Designing a nanobody against a PIN domain nuclease

The surface covered by this nanobody lies on a PIN domain nuclease from Candidatus Paceibacterota. It combines a helix and adjoining loop near the start of the chain with a longer, partly hydrophobic loop and the helices on either side. All structures and outcomes here are predicted by computer, and none has been measured.

The target sequence: MKSYLLDTHAFLWWATNDDRMNVKTRRLLIDGQNVIYLSLCSAWEISLKQEKLKDFVVGISIKKLFSESQFKILPIELNHIAGLNKLPKIHKDPFDRLLASQAMSEELVLITNDKKLAEYPIETIIC

The starting nanobody: QVQLQESGGGLVQAGGSLRLSCAASGNSFAINGMGWYRQAPGKEREFVAAIISRIGADYADSVKGRFTISRDNAKNTVYLQMNSLKPEDTAVYYCASKLSRYWGQGTQVTVSS

Folding the sequences together gives this model.
């Protein structure tokens, strides 16, 4: 039994039932034996994107989006931020880097559509 | 490739009701995340309501209790039931597919006093 961390796009694909998410990942997220985390890092990223990107997401509140998802909320802790220094410099996206650091620190499998995240010293599933 | 078509707008007296429809074609998943927006003359487009399949519905404070968003998967259609209409609700109403950035043409709603 493993614990998993959704990246921001994986969460949004799940929330909208987007058919771009593969069947294996959908089954993993439905399986009640799996522990699935959703990071406050993703809440921050979504909030910024709705502010900056005119057409990004319809205006459902972040509070409702997260409270109704039924995933476990992963807060951001100092060791996650400190852990950024241990990552190779593969991307410049601060949200992806923080999610990778959280996955490393908490020993979570990161669910992502970004193959560059698999280059970090973390276990990933491509969604 | 997704096309959205609004209908159901028109002229109505204050206190009346209208039901807007947004039919999606080209991609049956478009209605899984849909929203309604409105734009009055000289104002910016504002959020009215949204429905996301695994999350539920949400509303702007100005329409809570008066408007209800719903969907019919068999018809690939999202509805906005607008009750207790006020002159302030006068606007062009647009439906939009979340994340896919498809917009309808808009339908005019005019609420007379």

Residues are numbered sequentially along each chain, without an antibody numbering scheme. At the start, the binder's CDR1 meets target T16 and D19, while CDR2 spans target W14 to N17 and residues from I60 to S69. CDR3 and the framework meet the target loop from D55 to G59, and CDR3 also reaches target L12. Each candidate is made from the incumbent, the best design so far, and compared with it. All substitutions are in the binder.

What does S53V do in CDR2? The candidate comes out far ahead in the prediction and becomes the incumbent. Serine only grazes target A15, T16 and N17, whereas valine rests against T16 and N17, probably because its branched side chain fills the space better. Binder Y37 also gains contact with target L53 and a hydrogen bond to the backbone of target G59.

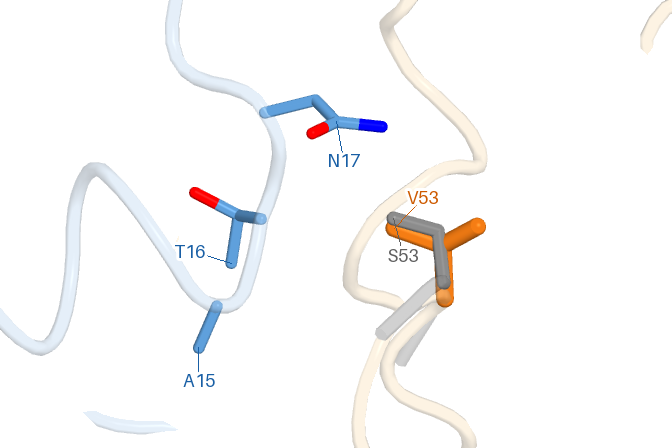
S53V beside target A15, T16 and N17, with the old side chain gray, the new one orange and the target's residues blue. Throughout, dashed lines are the polar contacts of just the one model drawn; some don't hold up in repeat predictions, and the text doesn't count them.

How does L99P fare in CDR3? Predicted binding is reduced. Leucine lies against target L12 and F56 and forms backbone hydrogen bonds with F56 and V57, while proline keeps no stable contact. Proline has no backbone NH to donate and restricts the loop's shape, either of which could matter. Binder Y37 also trades its new contacts for one with target V57.

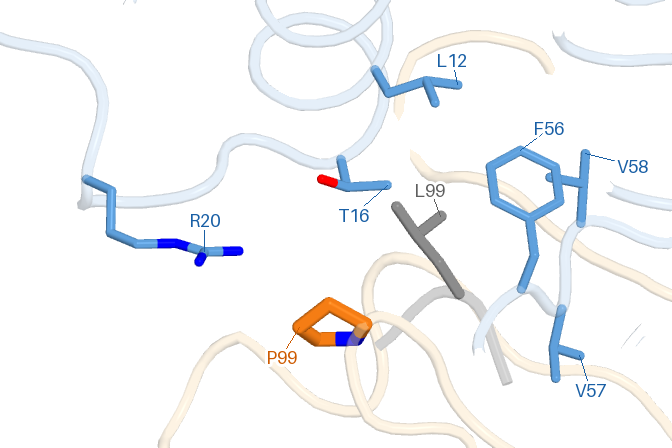
L99P with target L12, F56, V57 and V58.

What if V53S is combined with R101E in CDR3? This candidate is expected to be a weaker binder. Serine gives up valine's packing on target T16 and N17, and glutamate loses arginine's light touch on target D55. Losing the valine is a plausible cause, given the earlier result, but the effect of the glutamate is not isolated.

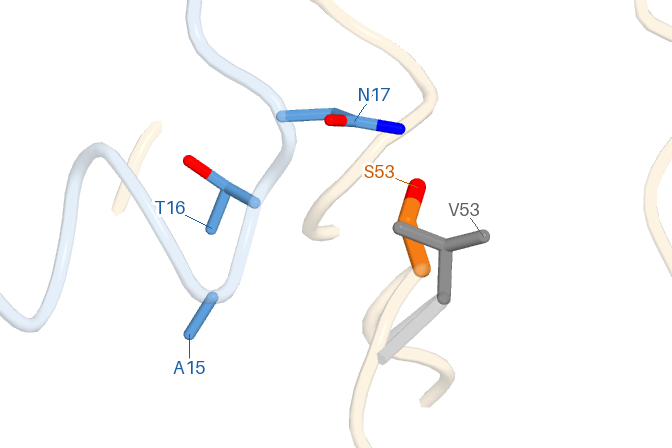
V53S near target A15, T16 and N17.

What happens with I55Q in CDR2? The prediction puts it far behind, with no reliable placement on the target. Isoleucine nestles among target A15, I60, K64, L65 and E68, where even the charged residues offer carbon stems to pack against. A flexible, polar glutamine may be a poor substitute for that compact shape.

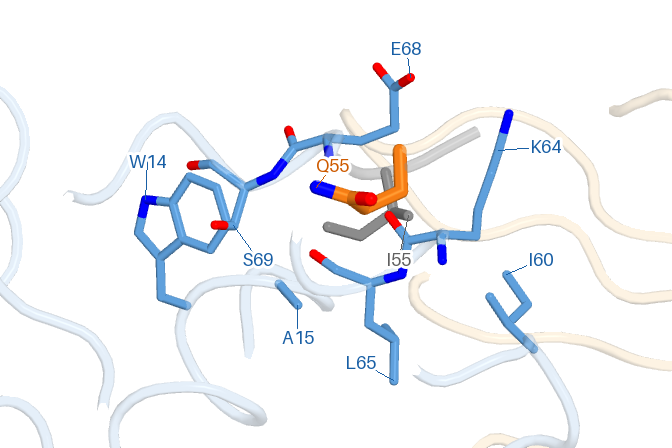
I55Q laid onto the earlier design's pose, among target A15, I60, K64, L65 and E68.

And I52Q, in the same loop? Predicted binding is greatly reduced, and the binding arrangement becomes uncertain. This isoleucine bridges target A15 and T16 on one side and V58 and I60 on the other. An amide would probably find few hydrogen-bond partners in such a hydrophobic setting.

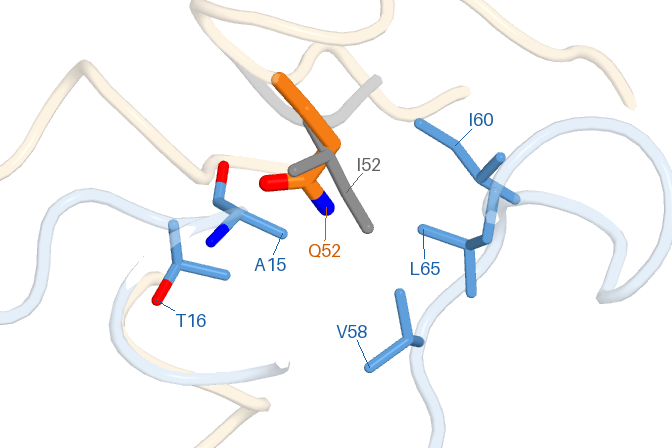
I52Q with target A15, T16, V58 and I60.

What comes of removing a side chain with I55G? A much weaker binder is expected, and no dependable complex emerges. Glycine has nothing to replace isoleucine's contacts with target A15, I60, K64, L65 and E68, and it may also loosen the loop.

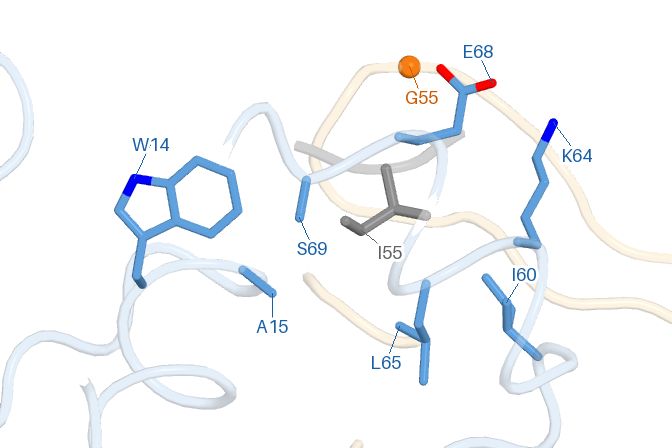
I55G laid onto the earlier design's pose, near target A15, I60, K64, L65 and E68.

How do D58Y in CDR2 and S100N in CDR3 work together? The pair falls far behind in the prediction, with no trustworthy pose. In the incumbent, D58 lies against target I60 and K64 and hydrogen-bonds to both the side chain and backbone of S61. Binder S100 bonds to the backbone of target V57. A bulky ring could disrupt the S61 bonds, but this candidate cannot separate the two substitutions.

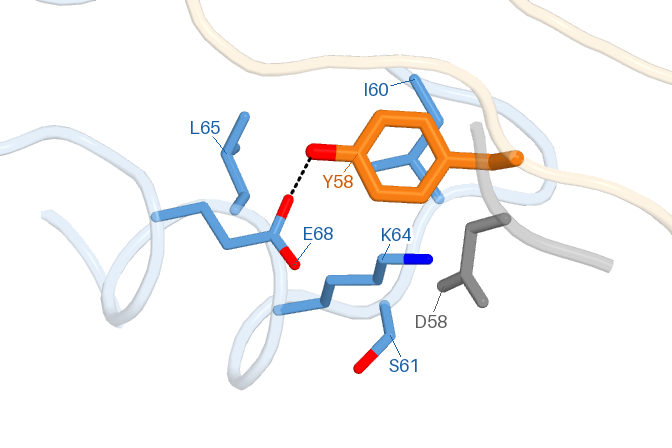
D58Y beside target I60, S61 and K64.

What about methionine, in I55M? Predicted binding drops sharply, and the nanobody cannot be placed with confidence. Methionine is hydrophobic and close to isoleucine in size, but unbranched and more flexible. The patch around target I60 and L65 therefore seems to select for shape as well as greasiness.

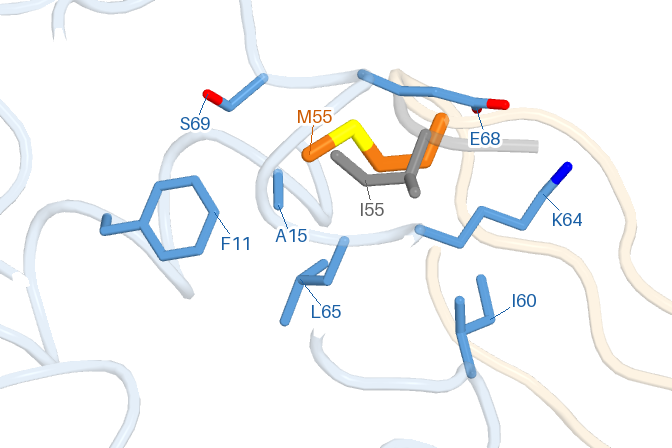
I55M among target A15, I60, K64, L65 and E68.

Where does S100Q land? Predicted binding is essentially unchanged, so the incumbent stays. Serine's hydrogen bond to the backbone of target V57 disappears, and glutamine merely brushes target K54. The bond from binder Y37 to target G59 and the contact of binder A50 with target I60 also go, so these interactions appear dispensable here.

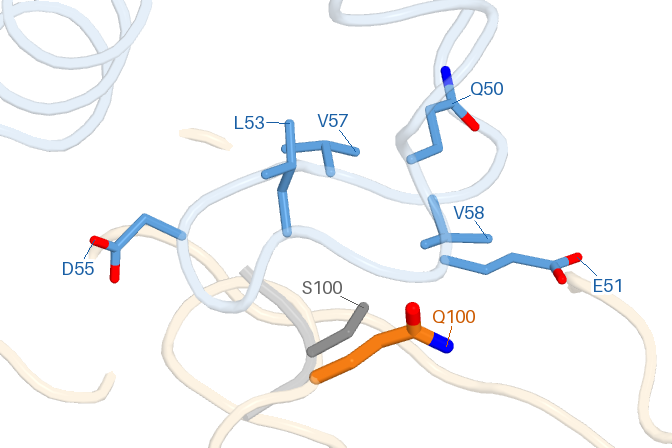
S100Q with target L53, D55, V57 and V58.

What follows from R54Y and A57Y, both in CDR2? The candidate is expected to be a far weaker binder, and its position is unresolved. In the incumbent, R54 lies on target W14 and A15, hydrogen-bonds to the backbone of W14 and to N17, and pairs its own backbone with A15. The backbone of binder A57 bonds to target K64. Lost arginine bonds or crowding by either ring could be responsible.

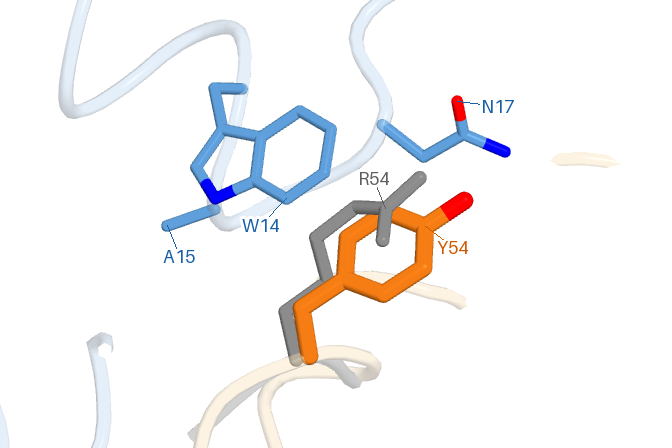
R54Y near target W14, A15 and N17.

How does the prediction respond to I55P? It places the candidate far behind, without a credible pose. Proline is compact and nonpolar, but its ring folds back onto the backbone. It probably cannot reach into the patch around target I60 and L65 as isoleucine does, and it may distort CDR2.

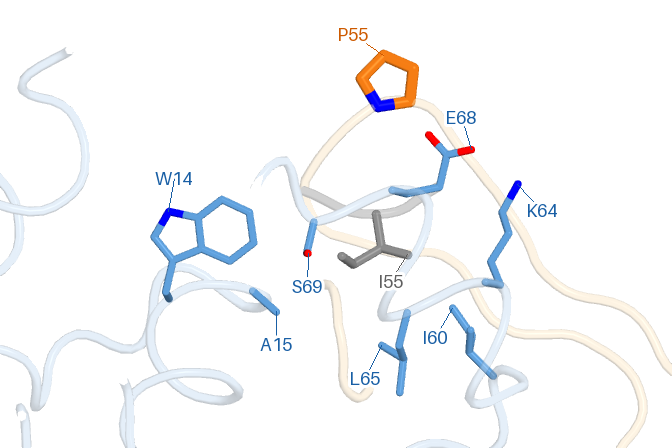
I55P laid onto the earlier design's pose, near target A15, I60, K64, L65 and E68.

What does D58M do? Predicted binding is much reduced. Methionine still lies against target I60 and K64, but both hydrogen bonds to S61 are gone. Binder Y37 also loses target L53 and G59, and binder I52 loses target I60. Packing alone seems insufficient here, and aspartate's negative charge may also suit the nearby target K64.

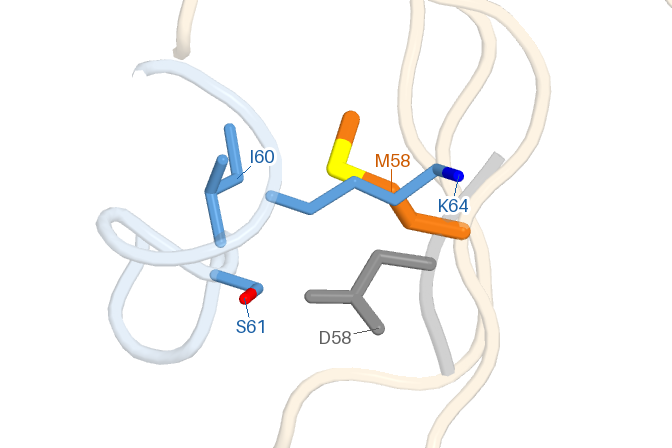
D58M beside target I60, S61 and K64.

What is the effect of an aromatic ring, in I55Y? It comes out well behind in the prediction, by a large margin and with no settled pose. Tyrosine may be too long and flat for the space between target A15, I60 and L65. Smaller, larger, polar and unbranched replacements have now all fared badly, which points to a close fit for isoleucine.

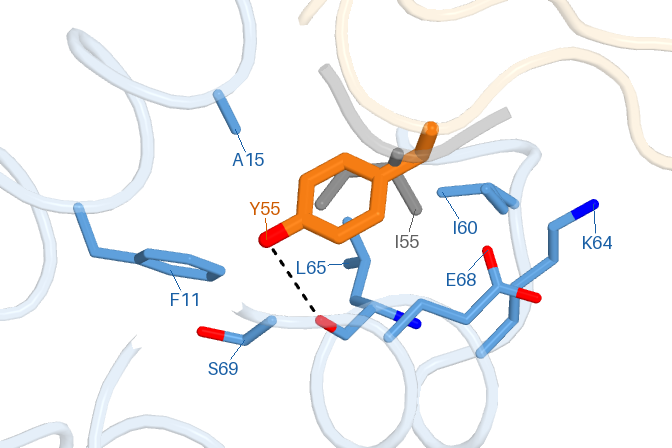
I55Y among target A15, I60, K64, L65 and E68.

How does G35R turn out, at the end of CDR1? A weaker binder is expected. Glycine is only just in touch with target V58, while arginine rests on V57 and G59, and binder K98 gains a bond to the backbone of target D55. However, binder Y37 loses target L53 and G59, and binder A50 loses target I60. The large, charged side chain may keep the two surfaces from settling together.

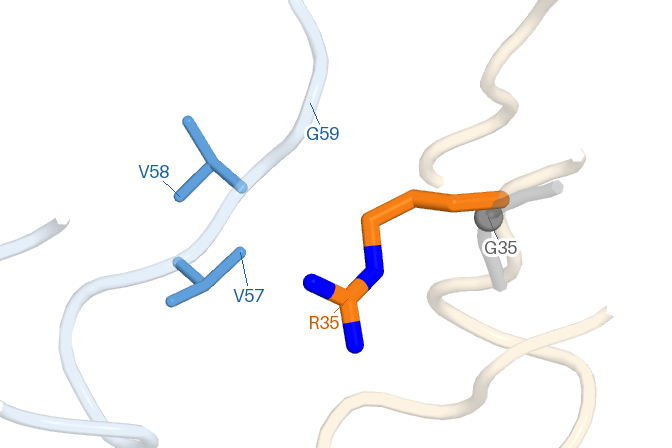
G35R with target V57, V58 and G59.

What does S100I bring to CDR3? It draws about level with the incumbent in the prediction and is not kept. Isoleucine loses the hydrogen bond to target V57 and finds no lasting partner, although binder R101 now leans on target K54. A hydrophobic group presumably offers little when it has nothing to cover.

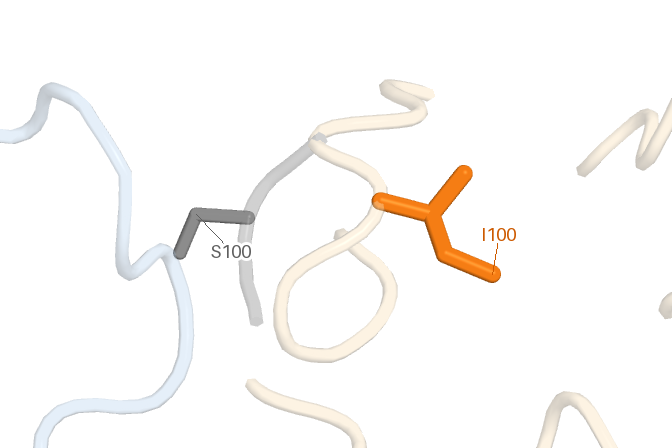
S100I with the old binder laid onto the new pose, where no target residue is close enough to be drawn.

And a phenyl ring, in S100F? Again, predicted binding is about unchanged and the incumbent stays. Phenylalanine replaces serine's hydrogen bond with packing on target V57, while binder Y37 loses its bond to target G59. With very different side chains faring alike, position 100 appears tolerant.

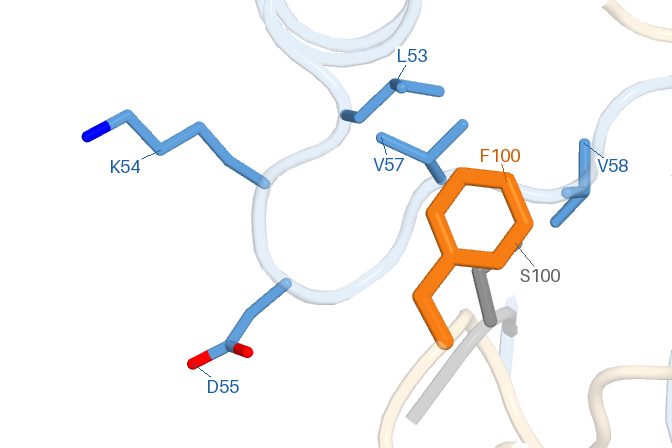
S100F near target L53, K54, D55, V57 and V58.

What does K98I do in CDR3? Predicted binding is greatly improved, and this candidate becomes the incumbent. In the previous incumbent, lysine only skims target F56. Isoleucine packs against target T16, V57 and V58 and forms a backbone hydrogen bond with V57. Binder Y37 and W103 also close onto V57, although Y37 loses its bond to target G59 and binder L99 loses target F56. A branched hydrocarbon probably suits the two valines better than a charged chain does.

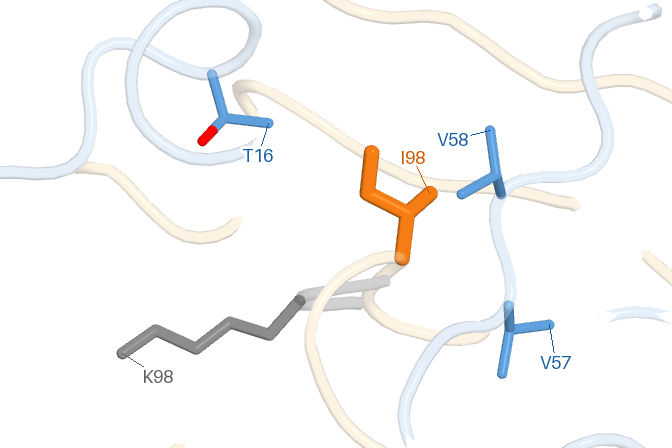
K98I with the old binder laid onto the new pose, beside target T16, V57 and V58.

How does I55P fare with I98 in place? The candidate is expected to be a much weaker binder, again with no reliable pose. Isoleucine 55 still sits against target I60, K64, L65 and E68 in the incumbent, and the gain in CDR3 apparently cannot make up for disturbing it.

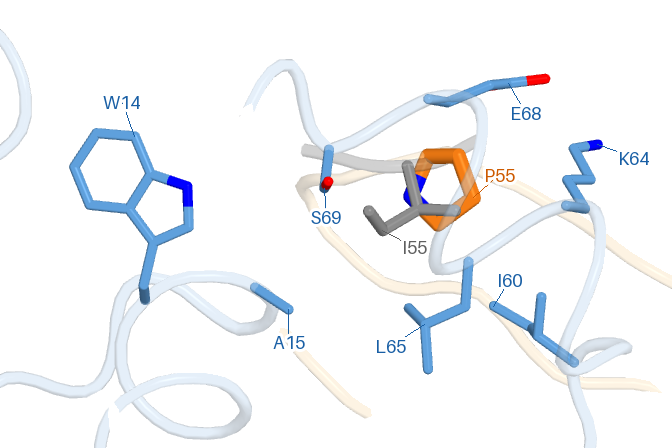
I55P in the design carrying I98, near target I60, K64, L65 and E68.

What happens when S100G and R101N are made together in CDR3? The pair comes out ahead in the prediction, and both are kept. Serine 100 has no stable contact by this stage, whereas glycine forms a backbone hydrogen bond with target D55. Position 101 moves from arginine on target K54 to asparagine on D55. Binder Y37 gains a bond to target Q50, while binder A50 loses target I60 and binder L99 loses target T16. Glycine's flexibility or the removal of a positive charge beside K54 could help, but neither substitution is tested alone.

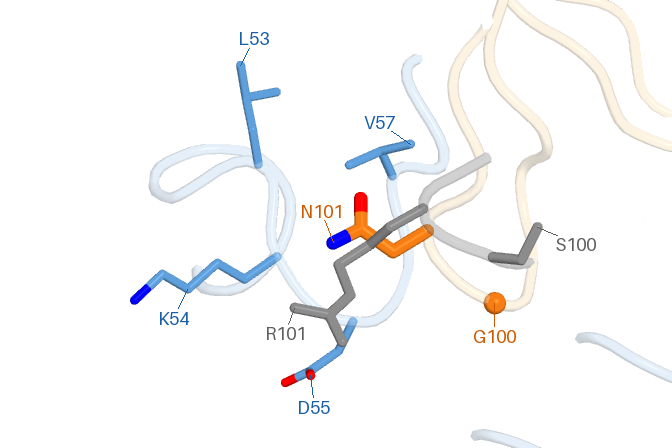
S100G and R101N with target L53, K54, D55 and V57.

This is the best design overall, carrying S53V, K98I, S100G and R101N. It comes out far ahead of the start in the prediction, and its interface is modelled with confidence.

Its sequence: QVQLQESGGGLVQAGGSLRLSCAASGNSFAINGMGWYRQAPGKEREFVAAIIVRIGADYADSVKGRFTISRDNAKNTVYLQMNSLKPEDTAVYYCASILGNYWGQGTQVTVSS

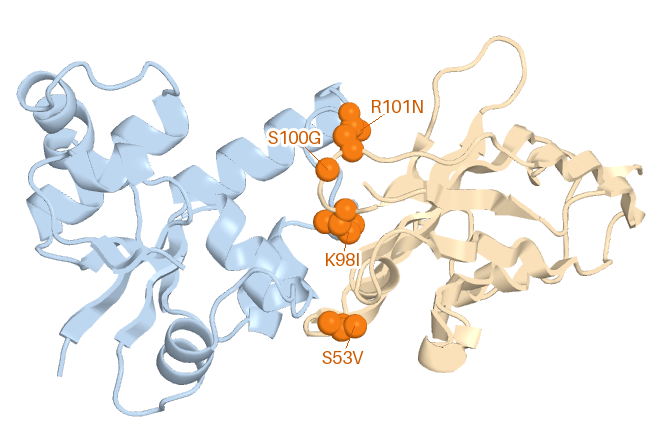
The whole final complex, with the target pale blue, the binder pale orange and the side chains that differ from the start as orange spheres.

For this target, the predictions favor branched hydrophobic side chains at four binder positions: I52 on target A15 and I60, V53 on T16, I55 among I60, K64, L65 and E68, and I98 on V57 and V58. They also favor keeping D58 for its hydrogen bonds to target S61, and L99 against target L12. Binder R54 supplies bonds to target W14, A15 and N17, though its own contribution is not isolated. Position 100 accepts varied side chains, and G100 with N101 is the preferred pair beside target D55.

The predictions argue against every tested replacement of I55, glutamine at 52, methionine at 58, proline at 99 and arginine at 35. What they favor is close-fitting nonpolar packing, with the hydrogen bonds to target S61 preserved.